Mutations in a minibinder against a bacterial PRC-barrel domain-containing protein

Target, a bacterial PRC-barrel domain-containing protein: MSITFGDNVRILSSPETDDKGLTGKLGQVYGETTPSVTAVEVIGEVRNDYAINVAIEGIGSELWFAPELLELVDHAEGTEIVIGSYRAVRKADGTWDESGTNTSKEWWQFWK

Starting binder: MLMRYISQLMKLIREIRELIMNPPKDKDEFLKELKEYIKEFKKVLDKFEKLLNELLKEVEDPDNEKSVHMVRLALKNNKFFFEKLVEYYNEAKQ

Predicted structure:
């Protein structure tokens, strides 16, 4: 199962995550990268040139992890992204149900 | 479309990673394929940024919205990746 934007993950135990006090914490996925291209610092051992951005409440949103240190908890079903008229809702299968951005024409014709 | 652009960019990063890990033997072929990914990444990234900027005009206090923070971080990360990808390509081309 692939980790995608918005997923909930848990930080697994390792010498580095234990030392940093990160083990067991929950976070949310905000992206991925290829460290050979971006040179971001990665928590854990980079095996497949792959690192995941995880935001952890109370810690920060700019942390990059080796994927073997992450456990997928769920796809964060019910999470809403609302920006103006745009709305997206996270589904249980890890997809987004999107709506909005210029649906105002149907909105304004309630009684015609 | 906003989440679709984010998903497309993440998929492109994965495909670029696969290309880098399993490159064609011919360096000219590798550079050609990488350049095509750079073009496609830029195309999707520009659409993502344009749409986000239009949506942000509808928001009265965008700095106070978690949704805005999440999507701005996604844009920031993908812009950074693009900048580094272009640098990577130029170094490989030498």
């Amino acid at each position: 199962m692939s980790i995608t934007f918005g997923d909930n993950v848990r930080i697994l135990s390792s010498p580095e995550t234990d030392d940093k006090g990160l083990t067991g914490k929950l976070g949310q996925v905000y992206g991925e990268t290829t460290p050979s291209v971006t040179a971001v610092e990665v928590i854990g051992e980079v095996r497949n040139d792959y690192a995941i951005n995880v935001a952890i409440e109370g810690i920060g949103s700019e942390l990059w992890f080796a994927p073997e240190l992450l456990e997928l908890v769920d796809h964060a079903e019910g999470t809403e992204i609302v920006i103006g008229s745009y709305r997206a809702v996270r589904k249980a299968d890890g997809t987004w149900d999107e709506s909005g951005t210029n649906t105002s024409k149907e909105w304004w014709q309630f009684w015609k | 479309m906003l989440m679709r652009y984010i998903s497309q960019l993440m998929k492109l990063i994965r495909e670029i990673r696969e290309l880098i890990m399993n490159p064609p033997k011919d360096k000219d072929e590798f550079l050609k394929e990488l350049k095509e990914y750079i073009k496609e990444f830029k195309k999707v990234l520009d659409k993502f940024e344009k749409l986000l900027n239009e949506l942000l005009k509808e928001v009265e206090d965008p700095d106070n919205e978690k949704s805005v923070h999440m999507v701005r971080l996604a844009l920031k990360n993908n812009k950074f990746f693009f900048e580094k990808l272009v640098e990577y390509y130029n170094e490989a081309k030498q």

All structures and binding effects here are computed by a model rather than measured.

Problem. Binder Met21, in helix 1, rests against target Asn48. Statement: p.Met21Gln would impair predicted recognition. True?

Solution. Not true; predicted recognition stays steady. Gln21 hydrogen-bonds to the backbone of target Asn48, apparently an even trade. The starting binder remains the working design, which changes only when a variant improves on it.

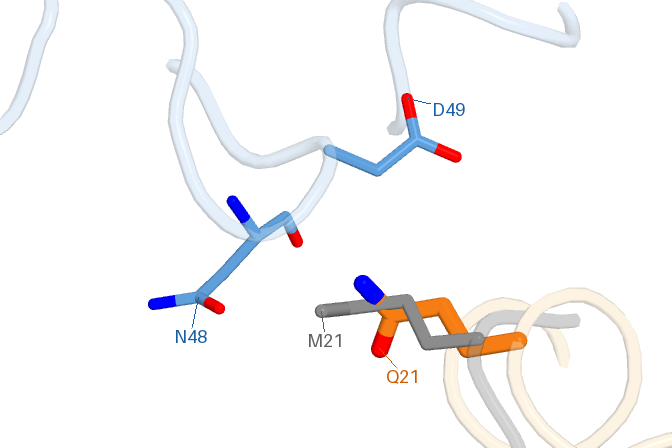
Mutation p.Met21Gln, with the old side chain gray, the new one orange, and target Asn48 and Asp49 blue. Throughout, dashed lines are the polar contacts of just the one model drawn; some don't hold up in repeat predictions, and the text doesn't count them.

Problem. Binder Arg17, in helix 1, forms a salt bridge with target Glu32, hydrogen-bonds to the Thr33 and Asp49 backbones, and contacts Thr34, Asp49 and Tyr50. Could you say whether p.Arg17Tyr favours predicted binding?

Solution. No, the prediction is unfavourable. Tyr17 lies against target Thr34, Asn48 and Tyr50 without those polar bonds. A rigid ring probably cannot reach the backbone as flexible arginine does.

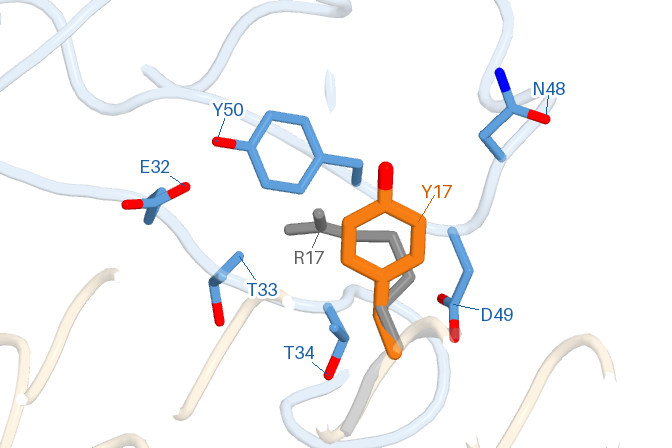
Mutation p.Arg17Tyr with target Glu32, Thr34, Asn48 and Tyr50.

Problem. Binder Arg4, in helix 1, grazes target Glu98. True or false: p.Arg4Asp strengthens predicted binding.

Solution. False; predicted binding is essentially unchanged. Asp4 hydrogen-bonds to target Glu98 through its own backbone, so side-chain charge seems unimportant here.

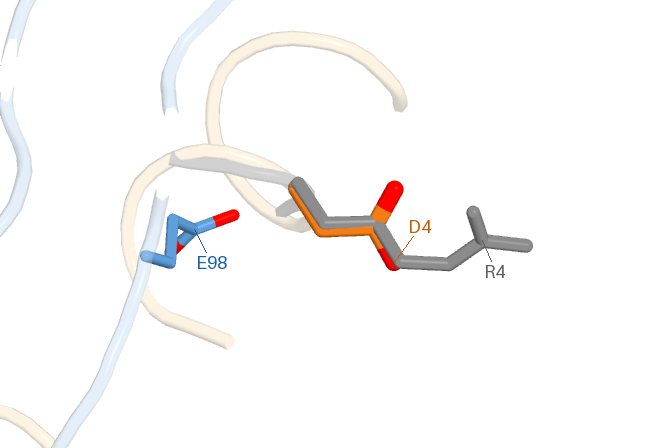
Mutation p.Arg4Asp with target Glu98.

Problem. Binder Met3, in helix 1, nestles among target Phe5, Ile81, Trp96 and Glu98, its backbone hydrogen-bonded to Tyr86 and Glu98. Statement: p.Met3Ile would impair modelled recognition. True?

Solution. Not true; modelled recognition holds. Ile3 keeps all these partners but target Ile81, while binder Leu55 gains target Ile83. A similarly sized hydrophobic residue seems sufficient.

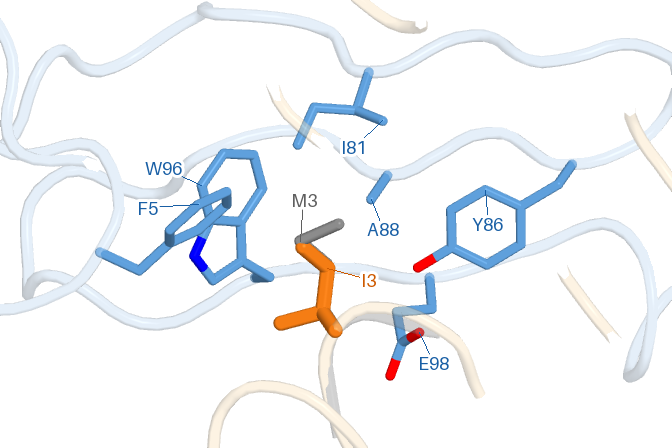
Mutation p.Met3Ile with target Phe5, Ile81 and Trp96.

Problem. The backbone of binder Met1, at the chain's start, hydrogen-bonds to target Glu98, and binder Ile13, in helix 1, contacts target Thr33. Is p.Met1Ile together with p.Ile13Thr predicted to be favourable?

Solution. No, unfavourable in the model. Ile1 keeps its bond and adds target Thr103, and binder Leu55 gains target Ile83, but Thr13 only brushes target Glu32 and Thr34. Lost packing at position 13 may be responsible, though neither mutation is tested alone.

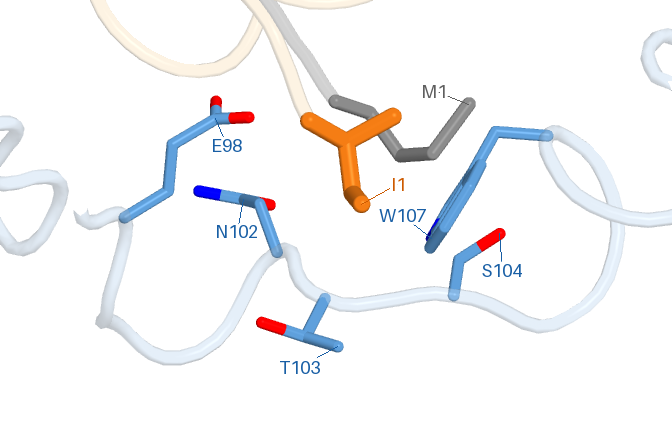
Mutation p.Met1Ile with target Glu98 and Thr103.

Problem. Binder Leu56, in helix 2, scarcely reaches target Ile83. True or false: p.Leu56Val strengthens computed binding.

Solution. False; computed binding is much the same. Val56 remains marginal, which may explain the tolerance, while binder Leu55 settles against target Ile83.

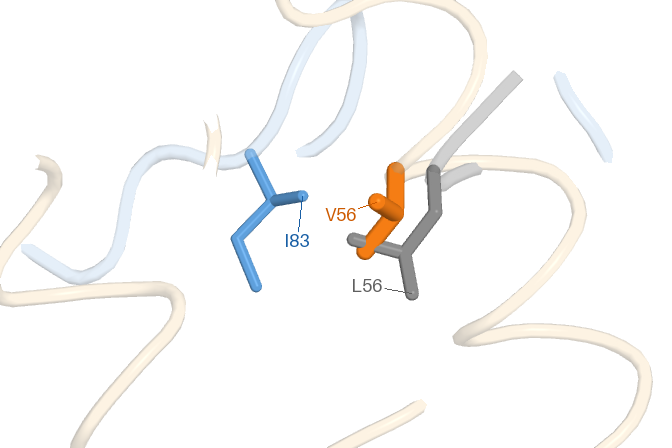
Mutation p.Leu56Val with target Ile83.

Problem. Binder Arg14, in helix 1, lies against target Glu32 in a salt bridge. Statement: p.Arg14Lys would impair predicted recognition. True?

Solution. Not true; the prediction stays steady. Lys14 only grazes target Glu32, and binder Arg17 loses its bond to the target Thr33 backbone. The salt bridge from position 14 appears dispensable.

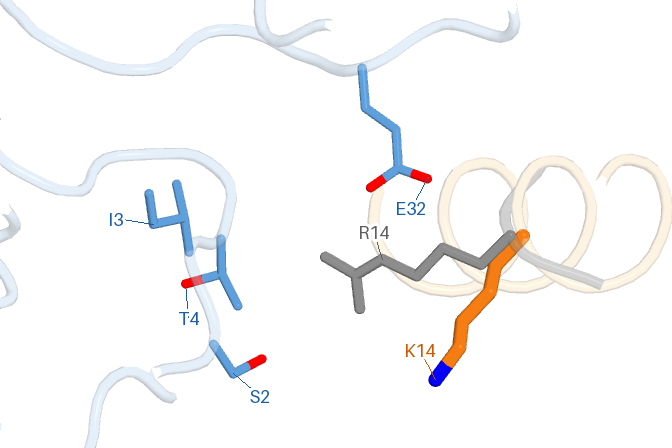
Mutation p.Arg14Lys with target Thr4 and Glu32.

Problem. Binder Phe80, in helix 3, leans on target Thr38. Could you say whether p.Phe80Leu favours predicted binding?

Solution. It is predicted to be neutral. Leu80 leaves target Thr38 and just brushes Val40, suggesting that the ring contributes little.

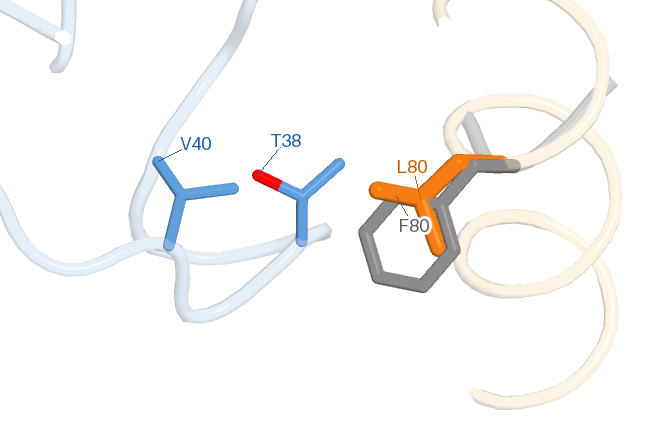
Mutation p.Phe80Leu with target Thr38 and Val40.

Problem. Binder Leu2, in helix 1, contacts target Tyr86, and its backbone hydrogen-bonds to target Glu98. True or false: p.Leu2Ser strengthens modelled binding.

Solution. False; modelled binding is essentially unchanged. Ser2 hardly reaches either partner, but binder Met1 and Leu55 pick up target Tyr86 and Ile83 respectively, perhaps compensating.

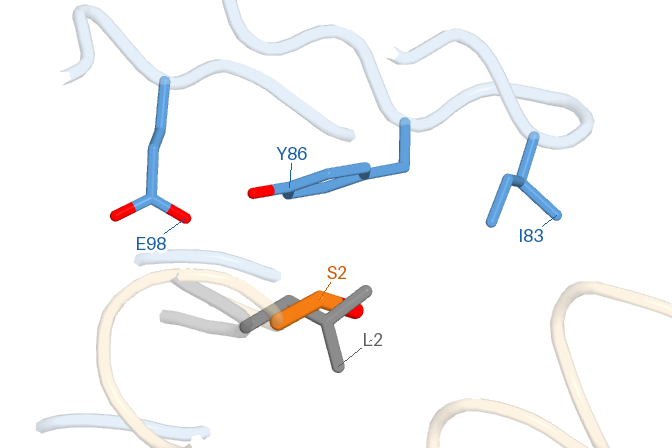
Mutation p.Leu2Ser with target Ile83, Tyr86 and Glu98.

Problem. Binder Arg14 still pairs with target Glu32 in the working design. Statement: p.Arg14Leu would impair predicted recognition. True?

Solution. Not true; predicted recognition improves, and this variant becomes the working design. Leu14 meets target Tyr50, whose ring plausibly suits a hydrophobic neighbour. Binder Arg17 trades its Glu32 salt bridge and Thr33 backbone bond for a bond to the target Asn48 backbone. Binder Met1 and Leu55 gain target Thr103 and Asn102 respectively, while binder Met10 loses target Phe5, so the benefit may not be purely local.

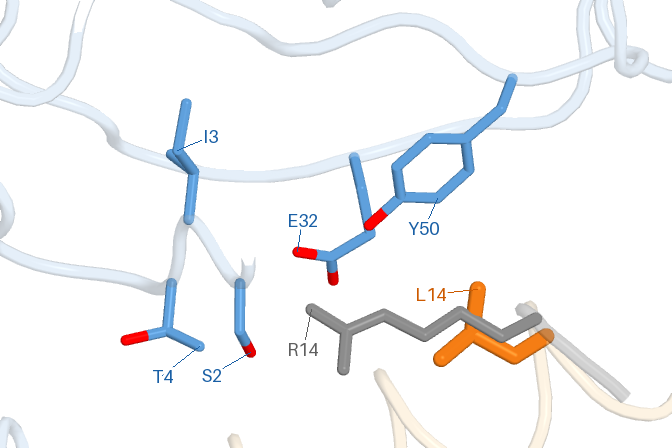
Mutation p.Arg14Leu with target Glu32 and Tyr50.

Problem. Binder Arg4 skims target Glu98 and Gln109, and binder Ala74, in helix 3, contacts target Phe5. Is p.Arg4Lys together with p.Ala74Phe predicted to be favourable?

Solution. Yes, favourable in the model, and both join the working design. Lys4 only grazes target Glu98, while Phe74 covers target Phe5 and Gly31. Binder Met10 regains target Phe5, binder His69 and Leu73 engage target Ser61, and the contacts with target Asn102 and Thr103 lapse. The added ring may fill space that alanine leaves empty, but no variant isolates it.

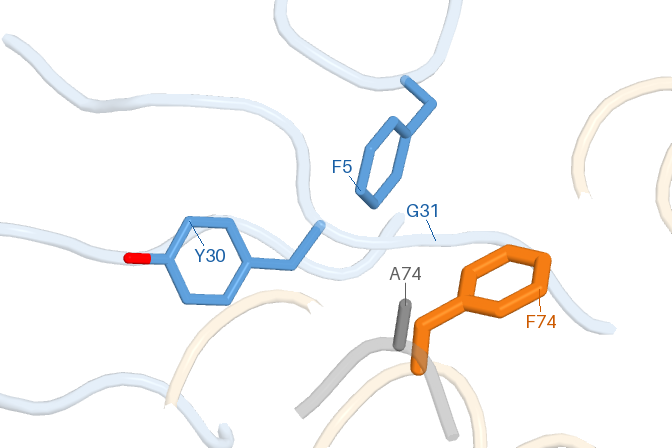
Mutation p.Ala74Phe with target Phe5, Tyr30 and Gly31.

Problem. Binder Met3 now sits among target Phe5, Ile81, Ala88, Trp96 and Glu98, with its backbone bonds intact. True or false: p.Met3Phe strengthens predicted binding.

Solution. False; predicted binding gets far weaker. Phe3 keeps those neighbours and leans on target Tyr86, but loses its backbone bond to that residue. Binder Met10, Ile13 and Met21 lose target Thr4, Glu32 and Asp49 respectively. Unlike isoleucine, the ring may be bulky enough to displace helix 1.

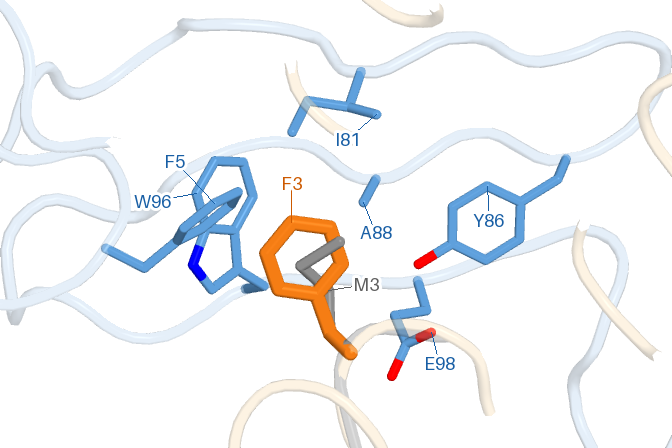
Mutation p.Met3Phe with target Phe5, Tyr86 and Trp96.

Problem. Binder Glu65, in the loop before helix 3, brushes target Val82. Statement: p.Glu65Lys would impair computed recognition. True?

Solution. Not true; computed recognition stays steady. Lys65 finds no lasting target partner, which probably explains why reversing the charge matters little.

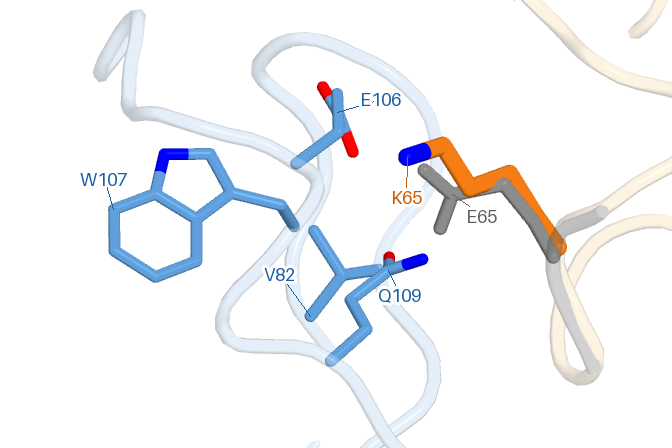
Mutation p.Glu65Lys with target Val82 and Glu106.

Problem. Binder Leu73, in helix 3, rests on target Tyr30 and Ser61. Could you say whether p.Leu73Val favours predicted binding?

Solution. Yes, the prediction is favourable, and the mutation joins the working design. Val73 keeps target Tyr30 and exchanges Ser61 for Glu62. The shorter side chain may fit this surface more comfortably, though the contacts alone do not explain the gain.

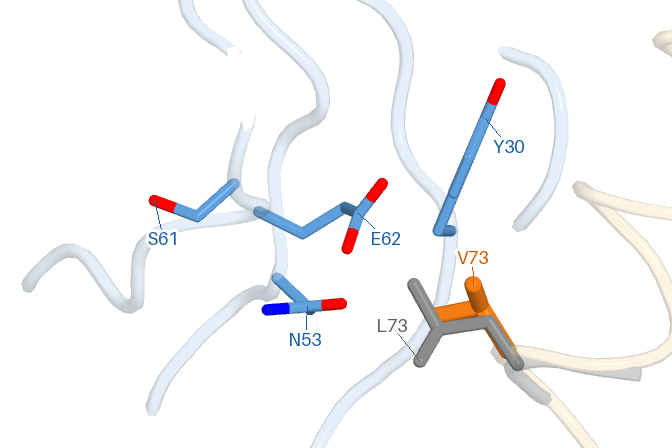
Mutation p.Leu73Val with target Tyr30, Ser61 and Glu62.

Problem. Binder Phe80 still contacts target Thr38. True or false: p.Phe80Met strengthens modelled binding.

Solution. False; modelled binding is essentially unchanged. Met80 spans target Thr38 and Val40. Together with the leucine variant, this suggests a site that accepts various hydrophobic shapes.

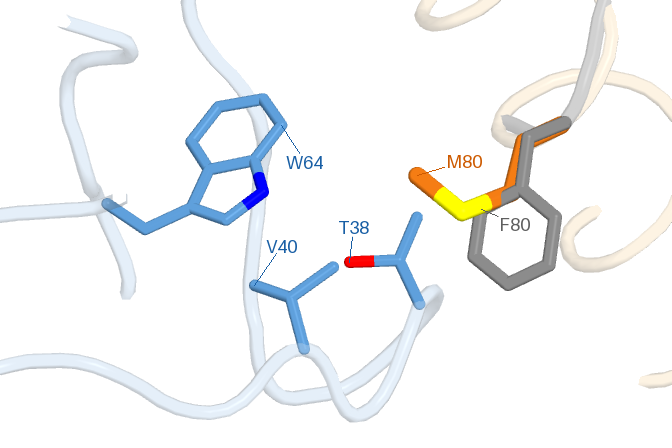
Mutation p.Phe80Met with target Thr38, Val40 and Trp64.

Problem. Binder Glu58, in helix 2, contacts target Gly84 and hydrogen-bonds to the backbone and side chain of target Ser85. Statement: p.Glu58Gln would impair predicted recognition. True?

Solution. Not true; predicted recognition holds. Gln58 makes the same contacts, which apparently need no charge.

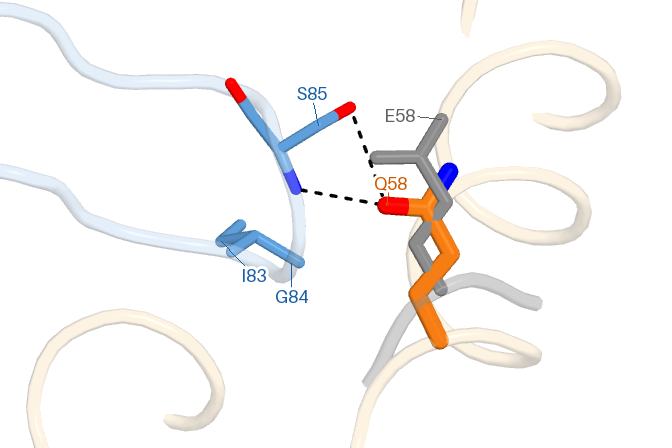
Mutation p.Glu58Gln with target Gly84 and Ser85.

Problem. Binder Leu85, in helix 3, lies against target Val37. Is p.Leu85Asp expected to favour binding?

Solution. The prediction is neither favourable nor harmful. Asp85 scarcely reaches target Val37, binder Phe81 loses target Thr34, and binder Leu52 gains target Ile83. Neighbouring binder residues may cover target Val37 well enough.

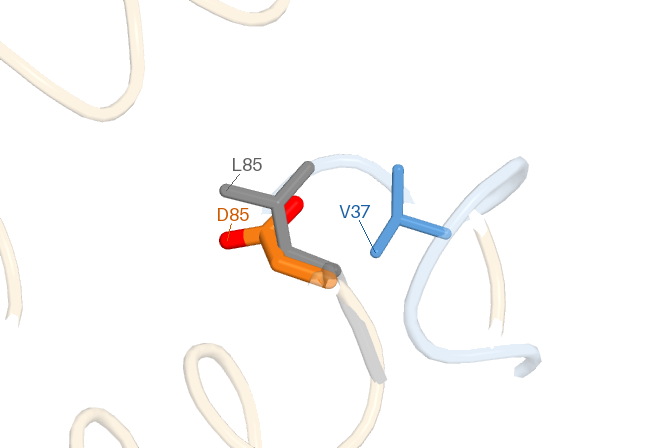
Mutation p.Leu85Asp with target Val37.

Problem. Binder Val68, in helix 3, contacts target Ile83. True or false: p.Val68Met strengthens computed binding.

Solution. False; computed binding stays about level. Met68 keeps target Ile83, which binder Leu56 gains and binder Val71 loses. Binder Met3 and Ser67 lose hydrogen bonds to target Tyr86 and Glu80 respectively. The longer side chain seems to rearrange contacts without net benefit.

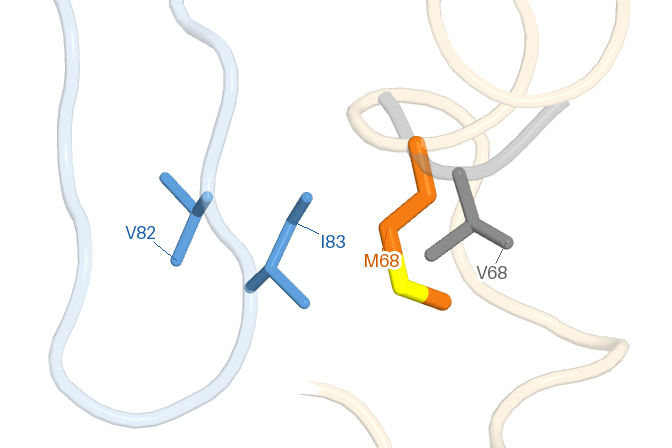
Mutation p.Val68Met with target Val82 and Ile83.

Problem. Binder Val59, in the loop after helix 2, also contacts target Ile83. Statement: p.Val59Glu would impair predicted recognition. True?

Solution. Not true; predicted recognition stays steady. Glu59 keeps target Ile83 and hydrogen-bonds to the Gly84 backbone, while binder Leu56 and Asn64 gain target Ile83 and Val82 respectively. The cost of partly burying a charge may offset these additions.

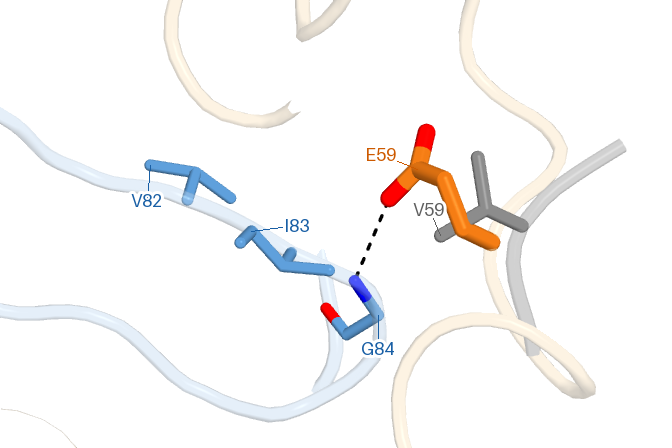
Mutation p.Val59Glu with target Val82, Ile83 and Gly84.

The best design carries p.Arg4Lys, p.Arg14Leu, p.Leu73Val and p.Ala74Phe. It ranks far above the starting binder in predicted binding, and its interface is modelled with confidence.

Final binder: MLMKYISQLMKLILEIRELIMNPPKDKDEFLKELKEYIKEFKKVLDKFEKLLNELLKEVEDPDNEKSVHMVRVFLKNNKFFFEKLVEYYNEAKQ

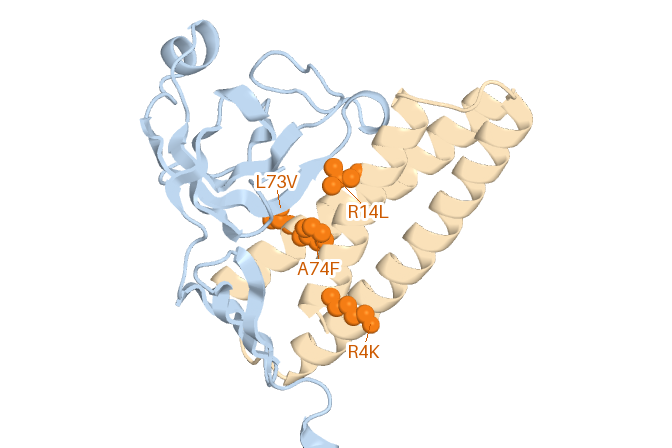
The final complex, with the target pale blue, the binder pale orange, and side chains that differ from the start as orange spheres.

For this target, the predictions favour well-fitted hydrophobic packing supported by hydrogen bonds to the target backbone. In binder helix 1, they favour methionine or isoleucine at position 3 beside target Phe5 and Trp96, leucine at 14 against target Tyr50, arginine at 17 reaching the target backbone, and probably isoleucine at 13. In helix 3, they favour compact valine at 73 against target Tyr30 and probably phenylalanine at 74 against target Phe5, although the latter is tested only alongside p.Arg4Lys.

In the model, binder Leu55, Val59, Val68 and Val71 surround target Ile83, glutamate or glutamine at 58 bonds to target Ser85, and the end of helix 3 covers target Val37 and Thr38. Binder positions 2, 4, 21, 56, 59, 65, 68, 80 and 85 accept the single mutations tried without predicted gain. The predictions argue against tyrosine at 17, against combining isoleucine at 1 with threonine at 13, and most strongly against phenylalanine at 3.